# Swaps in a minibinder against a Mucilaginibacter DUF3108 protein

The target was a DUF3108 domain-containing protein from Mucilaginibacter. Its binding site was a hydrophobic patch of β-strand surface, bordered by polar and charged residues and a stretch of helix. The binder was a 67-residue minibinder.

Target sequence: MRKFILKLLLLFIAFAAHAQKGQLVIQKGSTLNYTLYLHGQQVAFELKVKHLQDSLVLDWKMRNTTSGTYVILHQALLKADKLNFVQPEANRVYVLPSDQTFFMISKSAFNHMLQYKNFVYDNTVYQLDTNRHLPATNLSNSEAWNTLHVIAQNETTELWILNNPDFPLICRIKGNPLGIDMILNTIK

Starting binder: MTPDEAYRADRERLIAAGYLELDEDGELVISISDPDNPFDPDNPEHRAALLVYLYAKDPDAYAEYVA

Structure prediction before any mutation:
């Protein structure tokens, strides 16, 4: 009897989390507010979506004092397999390499994760966590995001990826060996 | 005009216009940072700067953008 109640509760939690997220749309004009954890320091980091068609153009603002622009190329949005953690220069348009994204994974990686329950990024295998790490139990200040939790097979890194095939946003990074973690606080 | 001649002419023009520059290592960078004229790939001159940058830095990405 207790085993059946637990299974029903897990099913109910998954259903409720899905219902809460509804229609999350990231589009031109959307603002993504992150906290970055840079070697133990917390840094406010804002991304504003300026263009979302053949490329993704983001205006970034760090610590409310420096700003610039990222360009994520169409090829990277489709097929990238690396995250770019290079600190951007202020007042520059930084075009990421065509095999790299930041704050999101590529469509290829996202689709591979759904189909095979894993994907490779930064030469690291990430396994989809289907056990006891439901998205609802990992909610932070980023509210009830409908995310997919993945764990690096040979490292301590964990990612929470928005379950949105049009915009597979990284909502949280934990345990990054580069010392760069992040949490999405709000989408406006 | 050959594609390389067109590239060099566009690069020269866009550097003079302040949309491209060379950094300290001699690498081409996009320098459109004016808050009154922020980077916009729907702006034809900004798109031209991106295409010149890609021709120099990532020819495969360039080819996909012009196809």
């Amino acid at each position: 009897m207790r085993k059946f109640i637990l299974k029903l509760l897990l099913l109910f939690i998954a259903f409720a989390a899905h219902a809460q997220k509804g229609q999350l749309v990231i589009q031109k004009g959307s603002t993504l507010n992150y906290t970055l954890y840079l070697h133990g320091q917390q840094v406010a980091f804002e991304l504003k979506v300026k263009h979302l068609q053949d490329s993704l153009v983001l205006d970034w603002k760090m610590r409310n004092t420096t700003s610039g622009t990222y360009v994520i190329l169409h090829q990277a949005l489709l097929k990238a397999d690396k995250l770019n953690f290079v600190q951007p220069e202020a007042n520059r348009v930084y075009v990421l390499p065509s095999d790299q994204t930041f704050f999101m994974i590529s469509k290829s990686a996202f689709n591979h994760m759904l189909q095979y329950k894993n994907f490779v990024y930064d030469n690291t295998v990430y396994q989809l966590d289907t056990n006891r790490h439901l998205p609802a139990t990992n909610l932070s200040n980023s509210e009830a995001w409908n995310t997919l939790h993945v764990i690096a097979q040979n490292e301590t890194t964990e990612l929470w990826i928005l379950n949105n095939p049009d915009f597979p946003l990284i909502c949280r990074i934990k345990g990054n060996p580069l010392g760069i973690d992040m949490i999405l606080n709000t989408i406006k | 005009m050959t594609p390389d001649e067109a590239y060099r002419a566009d690069r020269e023009r866009l550097i003079a216009a302040g949309y491209l520059e060379l950094d300290e290592d001699g690498e081409l960078v996009i320098s459109i940072s004016d808050p009154d004229n922020p980077f916009d790939p729907d702006n034809p001159e900004h798109r031209a700067a991106l295409l010149v940058y890609l021709y120099a830095k990532d020819p495969d990405a360039y080819a996909e953008y012009v196809a």

In the starting complex, binder Phe39 lay against target Val57, Val71 and Val93. Around it, binder Ile30, Pro41, Tyr53 and Leu54 covered more of the site, including target His51, Leu73 and Val95. Salt bridges joined binder Glu21 to target Arg92 and binder Arg47 to target Asp54, while the binder's third helix met target His74 and Gln75.

All structures and outcomes were computed, and none was confirmed by experiment. A script chose the swaps, and each mutant was built from and compared with the best design so far, called the working design.

## R47N

R47N in the binder greatly weakened predicted binding and was dropped. Arg47, in the second helix, had formed the salt bridge with target Asp54. Asparagine is shorter and neutral, so it probably could supply neither the reach nor the charge for that pairing. The mutant could not be placed reliably on the target, leaving its contacts unknown.

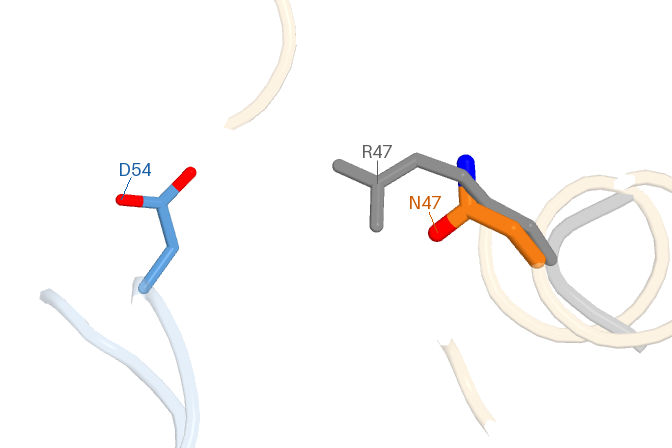
R47N beside target Asp54, with the old side chain in gray, the new one in orange and the target residue in blue. Throughout, dashed lines are the polar contacts of just the one model drawn; a bond that most other predictions lack is treated as absent in the text.

## D60Q

As a result of D60Q, some predicted affinity was lost, and the starting binder remained the working design. Asp60, in the third helix, had only grazed target Gln75, and glutamine found no lasting partner. Nearby, binder Glu64 lost its hydrogen bond to target Gln75, while binder Tyr65 left target Leu73 and changed how it bonded to target Asp54. Binder Leu50 gained packing against target Val95. The cost may have been indirect, but these mixed changes did not identify a cause.

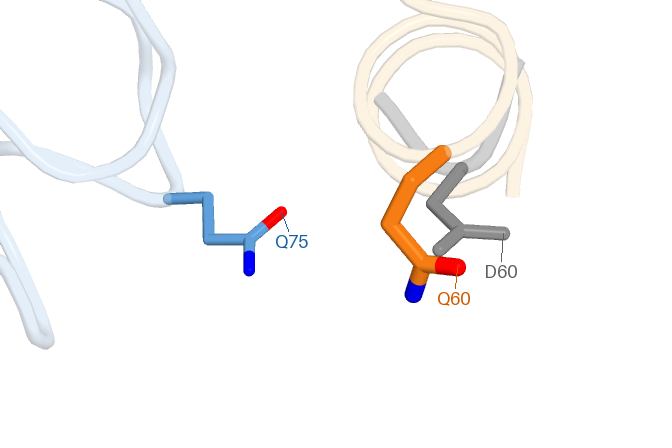
D60Q in the binder, shown with target Gln75.

## P41L

When P41L was introduced, the predicted verdict was improvement, and this mutant became the working design. Proline and leucine at this loop position both rested against target His51 and Val57. Leucine reaches farther and frees the backbone from the proline ring, so it may have fitted the same surface more closely.

Binder Leu50 also picked up target Val95. The gain came despite lost hydrogen bonds from binder Asp58, Glu64 and Tyr65 to target Ser98, Gln75 and the Asp54 backbone, respectively.

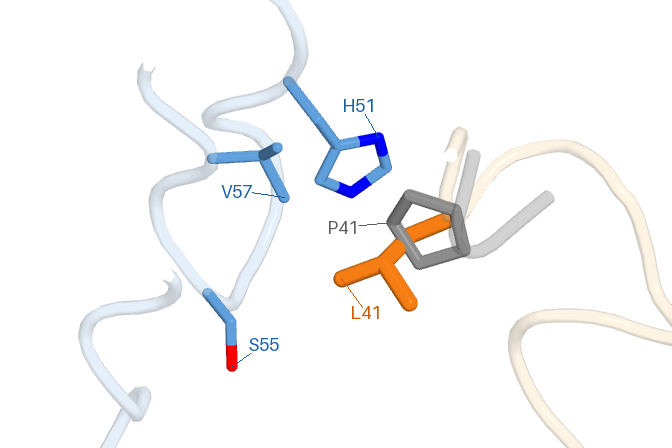
P41L in the binder, shown with target His51, Ser55 and Val57.

## T2D+S31A+Y65E

For the T2D+S31A+Y65E mutant, the interface was predicted to bind better, and all three swaps were carried forward. Binder loop positions 2 and 31 had no stable contact with the target before or after. In the third helix, Tyr65 had leaned on target Leu73, whereas Glu65 had no regular partner in this model. Binder Ala61 and Glu64 also lost their contacts with target Gln75. These losses did not explain the improvement, and no single swap could be credited.

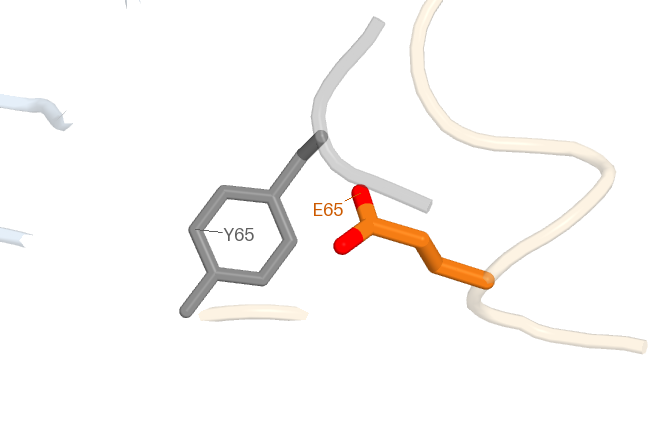
Y65E with the old binder laid onto the new pose, where no target residue was near enough to draw.

## L41I

L41I in the binder sharply weakened modelled binding, so leucine stayed. Leu41 had covered target His51 and Val57, but isoleucine met target Lys50 instead, and the binder shifted. Binder Phe39 came away from target Val57 and Val71, and the salt bridge from binder Arg47 to target Asp54 broke. New contacts with target Ser55, Val71 and Arg92 did not compensate. Isoleucine matches leucine in size but branches at the β-carbon, next to the backbone, which suggested that shape mattered in this loop.

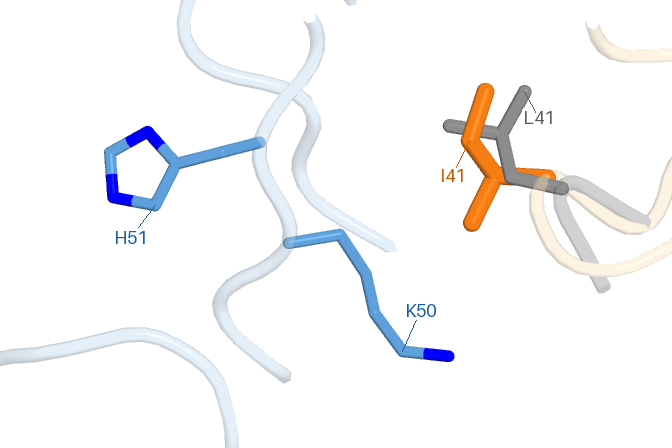
L41I with target Lys50 and His51, the old binder overlaid on the new pose.

## R47Q

With R47Q, predicted affinity fell, and the swap was not kept. Glutamine lay against target Leu52 in place of arginine's salt bridge to target Asp54. The binder moved, gaining packing on target Lys50 and Asn91, but its Phe39 lost target Val57 and Val71 and its Leu41 lost target His51. Both neutral amides had now fared worse than arginine, suggesting that the charge pair helped hold the hydrophobic contacts in register.

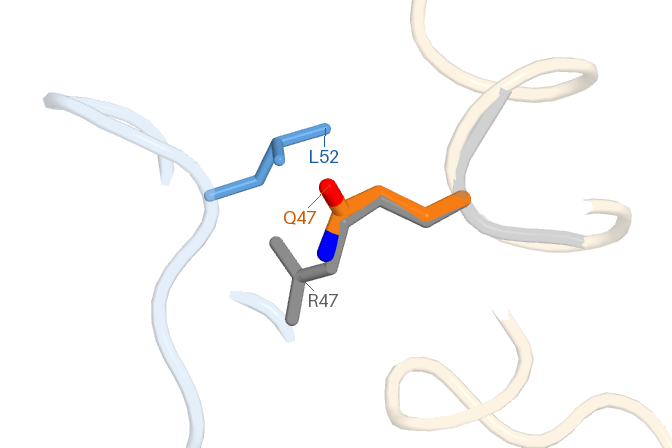
R47Q with target Leu52, the old binder overlaid on the new pose.

## S33D+L50F+L54D

Once S33D+L50F+L54D was introduced, the computed verdict was severe impairment, and the set was discarded. Binder Ser33, in a loop, had brushed target Asn91, while Leu50 and Leu54 in the second helix had covered target Val95 and Leu73, respectively. No dependable binding arrangement emerged for the mutant. Burying aspartate against leucine would be costly, and the larger phenylalanine might have crowded the interface, but the three effects could not be separated.

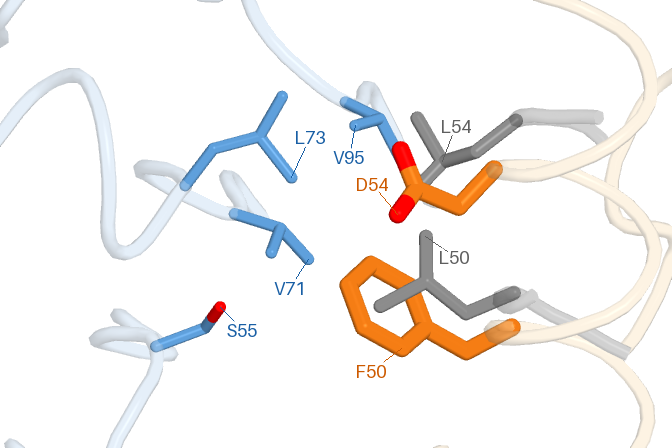
L50F+L54D in the binder, shown with target Ser55, Val71, Leu73 and Val95.

## L54R

The L54R mutant was predicted to bind worse and was set aside. Arginine still lay against target Leu73, as leucine had, so the contacts alone did not account for the decline. Its hydrocarbon stem could plausibly preserve some packing while its charged tip was poorly accommodated beside a hydrophobic surface.

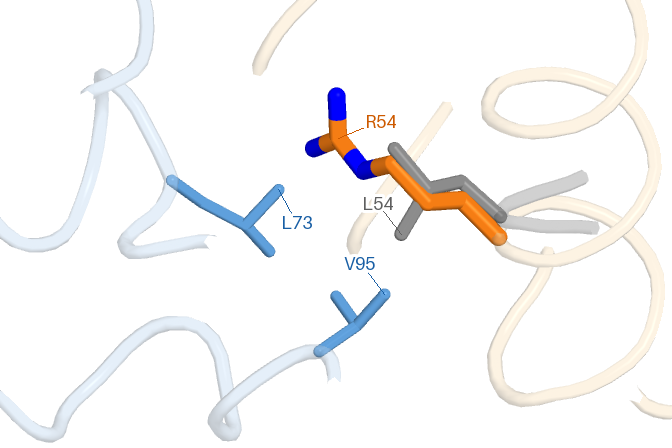
L54R in the binder, shown with target Leu73 and Val95.

## F39L

F39L in the binder weakened predicted binding by a wide margin, and phenylalanine was retained. From its loop, Phe39 had spanned target Val57, Val71 and Val93. With leucine, the binder's placement became uncertain. Hydrophobicity alone therefore seemed insufficient here, and the broad, flat ring was probably needed to cover these valines together.

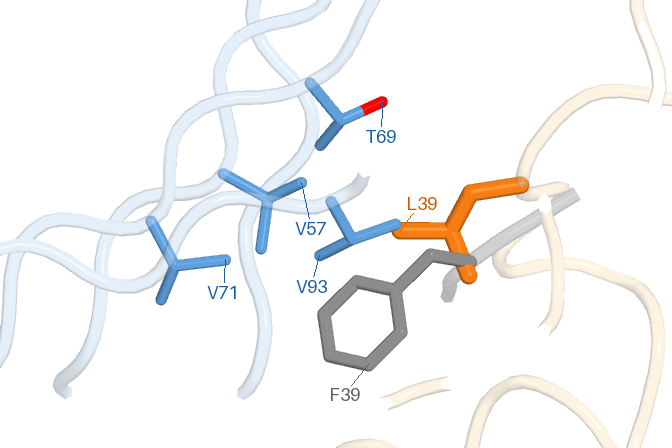
F39L in the binder, shown with target Val57, Thr69, Val71 and Val93.

## D42L

As a result of D42L, much of the predicted affinity was lost, and the working design stood. Binder Asp42, a loop residue hydrogen-bonded to target His51 at the start, by now formed a salt bridge with target Lys28. Leucine touched target His51 but could not pair with the lysine. Nonpolar contact appeared to be a poor substitute for a complementary charge at this spot.

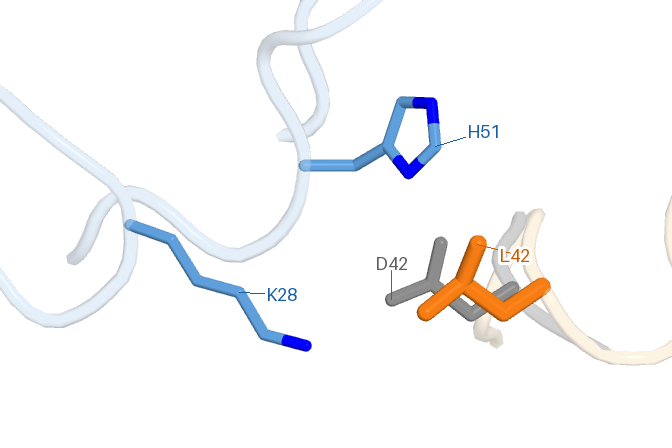
D42L in the binder, shown with target Lys28 and His51.

## L54I

When L54I was introduced, the predicted verdict was essentially no change, so Leu54 remained. Isoleucine kept the contact with target Leu73. Binder Leu50, Asp58 and Glu64 gained contacts with target Val71, Ser98 and Gln75, respectively, without clear benefit. Unlike binder position 41, this helical position seemed to accept either branching pattern in a nonpolar side chain.

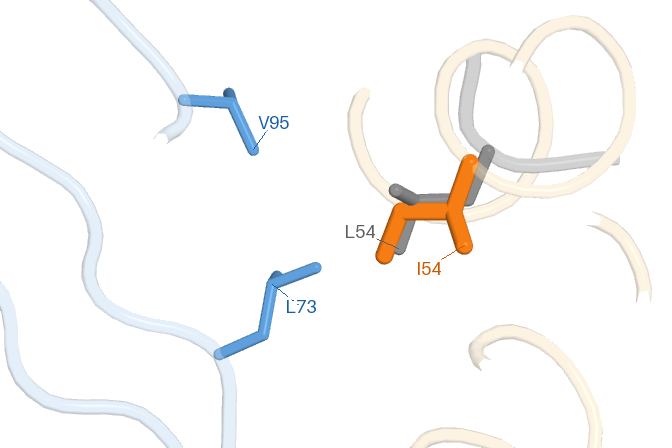
L54I in the binder, shown with target Leu73 and Val95.

## Y62I

For the Y62I mutant, the modelled interface bound better, and it became the working design. Tyr62, in the third helix, had made only glancing contact with target Leu73, and isoleucine had no persistent target contact.

The gains appeared elsewhere. Binder Leu50 reached target Leu73, binder Asp58 hydrogen-bonded to target Ser98, and the backbone of binder Glu64 bonded to target His74. Removing the bulky ring may have let neighbouring residues settle against the target.

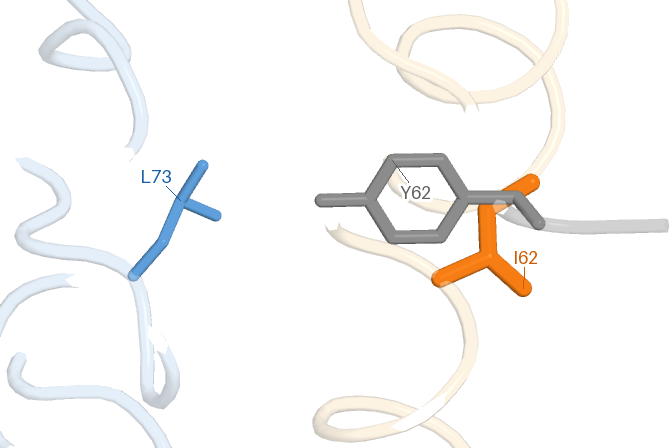
Y62I in the binder, shown with target Leu73.

## I30H+F39M+E65F

I30H+F39M+E65F in the binder strongly weakened predicted binding, and none of the swaps was kept. Binder Ile30, in the second strand, had rested on target Val93, and binder Phe39 on the valine cluster. In the current working design, Glu65 lay against target Leu73 and hydrogen-bonded to target Ser55 and the His74 backbone.

The mutant yielded no trustworthy complex. Histidine added polarity at a hydrophobic contact, methionine removed the ring, and phenylalanine lacked glutamate's hydrogen-bonding side chain. The F39L result made ring loss a plausible contributor, although its share remained unknown.

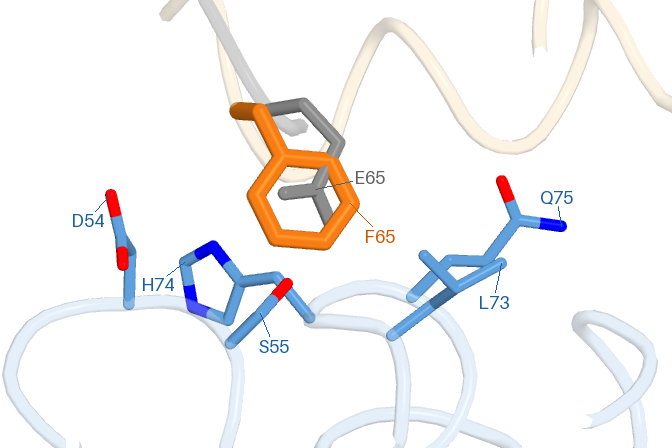
E65F with target Asp54, Ser55, Leu73, His74 and Gln75, the mutant laid onto the earlier design's pose.

## L41T

With L41T, predicted affinity dropped steeply, and the swap was rejected. Threonine kept leucine's contact with target Val57 but not with His51. The binder shifted, picking up target Leu52 and Asn91, while its Phe39 lost target Val57 and Val71 and its Glu21 lost the salt bridge to target Arg92. Threonine is smaller and more polar than leucine, but it also shares isoleucine's β-branch, which offered a possible common explanation for both results.

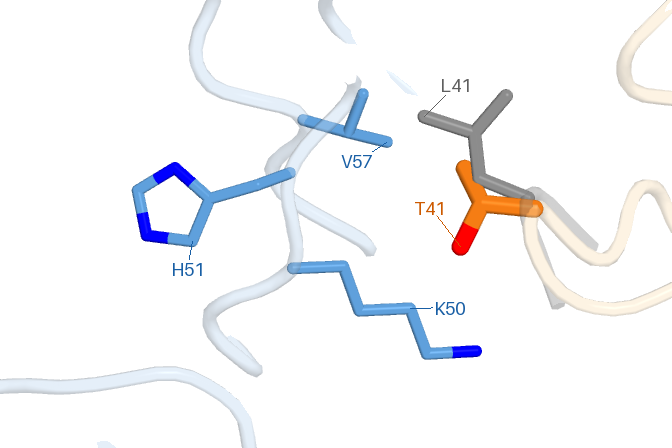
L41T with target Lys50, His51 and Val57, the old binder overlaid on the new pose.

## Y53M

When Y53M was introduced, predicted binding stayed about the same, and the working design kept tyrosine. Both side chains reached from the second helix to target Val95. That contact apparently relied on nonpolar surface, with little need for the ring or its hydroxyl.

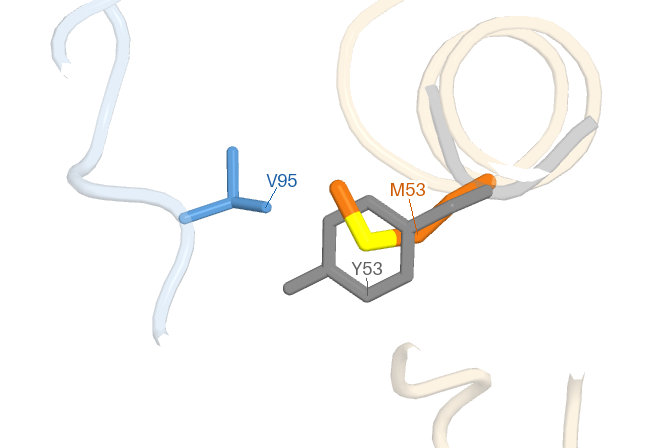
Y53M in the binder, shown with target Val95.

## Final design: T2D+S31A+P41L+Y62I+Y65E

The best design overall was the one reached with Y62I. It was predicted to bind far better than the starting binder, and its interface was modelled with confidence.

Final binder: MDPDEAYRADRERLIAAGYLELDEDGELVIAISDPDNPFDLDNPEHRAALLVYLYAKDPDAIAEEVA

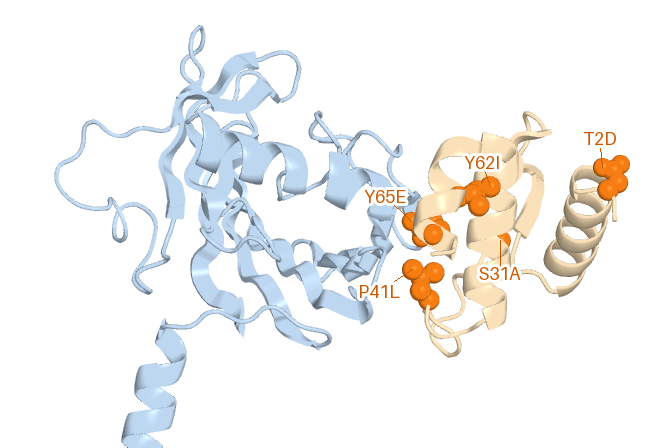
The whole final complex, with the target in pale blue, the binder in pale orange and side chains that differ from the start as orange spheres.

## What the predictions favored

The predictions favored a hydrophobic centre with two shape-sensitive binder positions: phenylalanine at 39 across target Val57, Val71 and Val93, and leucine at 41 against target His51 and Val57. Binder Ile30, Leu50, Tyr53 and Leu54 extended that cover over target Val93, Val95 and Leu73. Methionine served about equally at 53, as did isoleucine at 54, while positions 30 and 50 were never changed alone.

Around this centre, the models preferred complementary charges, especially binder Arg47 for target Asp54 and binder Asp42 for target Lys28. The final interface also paired binder Glu21 with target Arg92 and used binder Asp58, Glu64 and Glu65 for hydrogen bonds to target Ser98, His74 and Ser55, though their separate contributions were untested. At binder position 62, isoleucine was favored over tyrosine even without a direct contact.

The predictions argued against a smaller aliphatic residue at binder position 39, β-branched residues at 41, removing the charge at 42 or 47, and adding a charge at 54. They also disfavored swaps that slid Phe39 off target Val57 and Val71, even when new contacts formed elsewhere.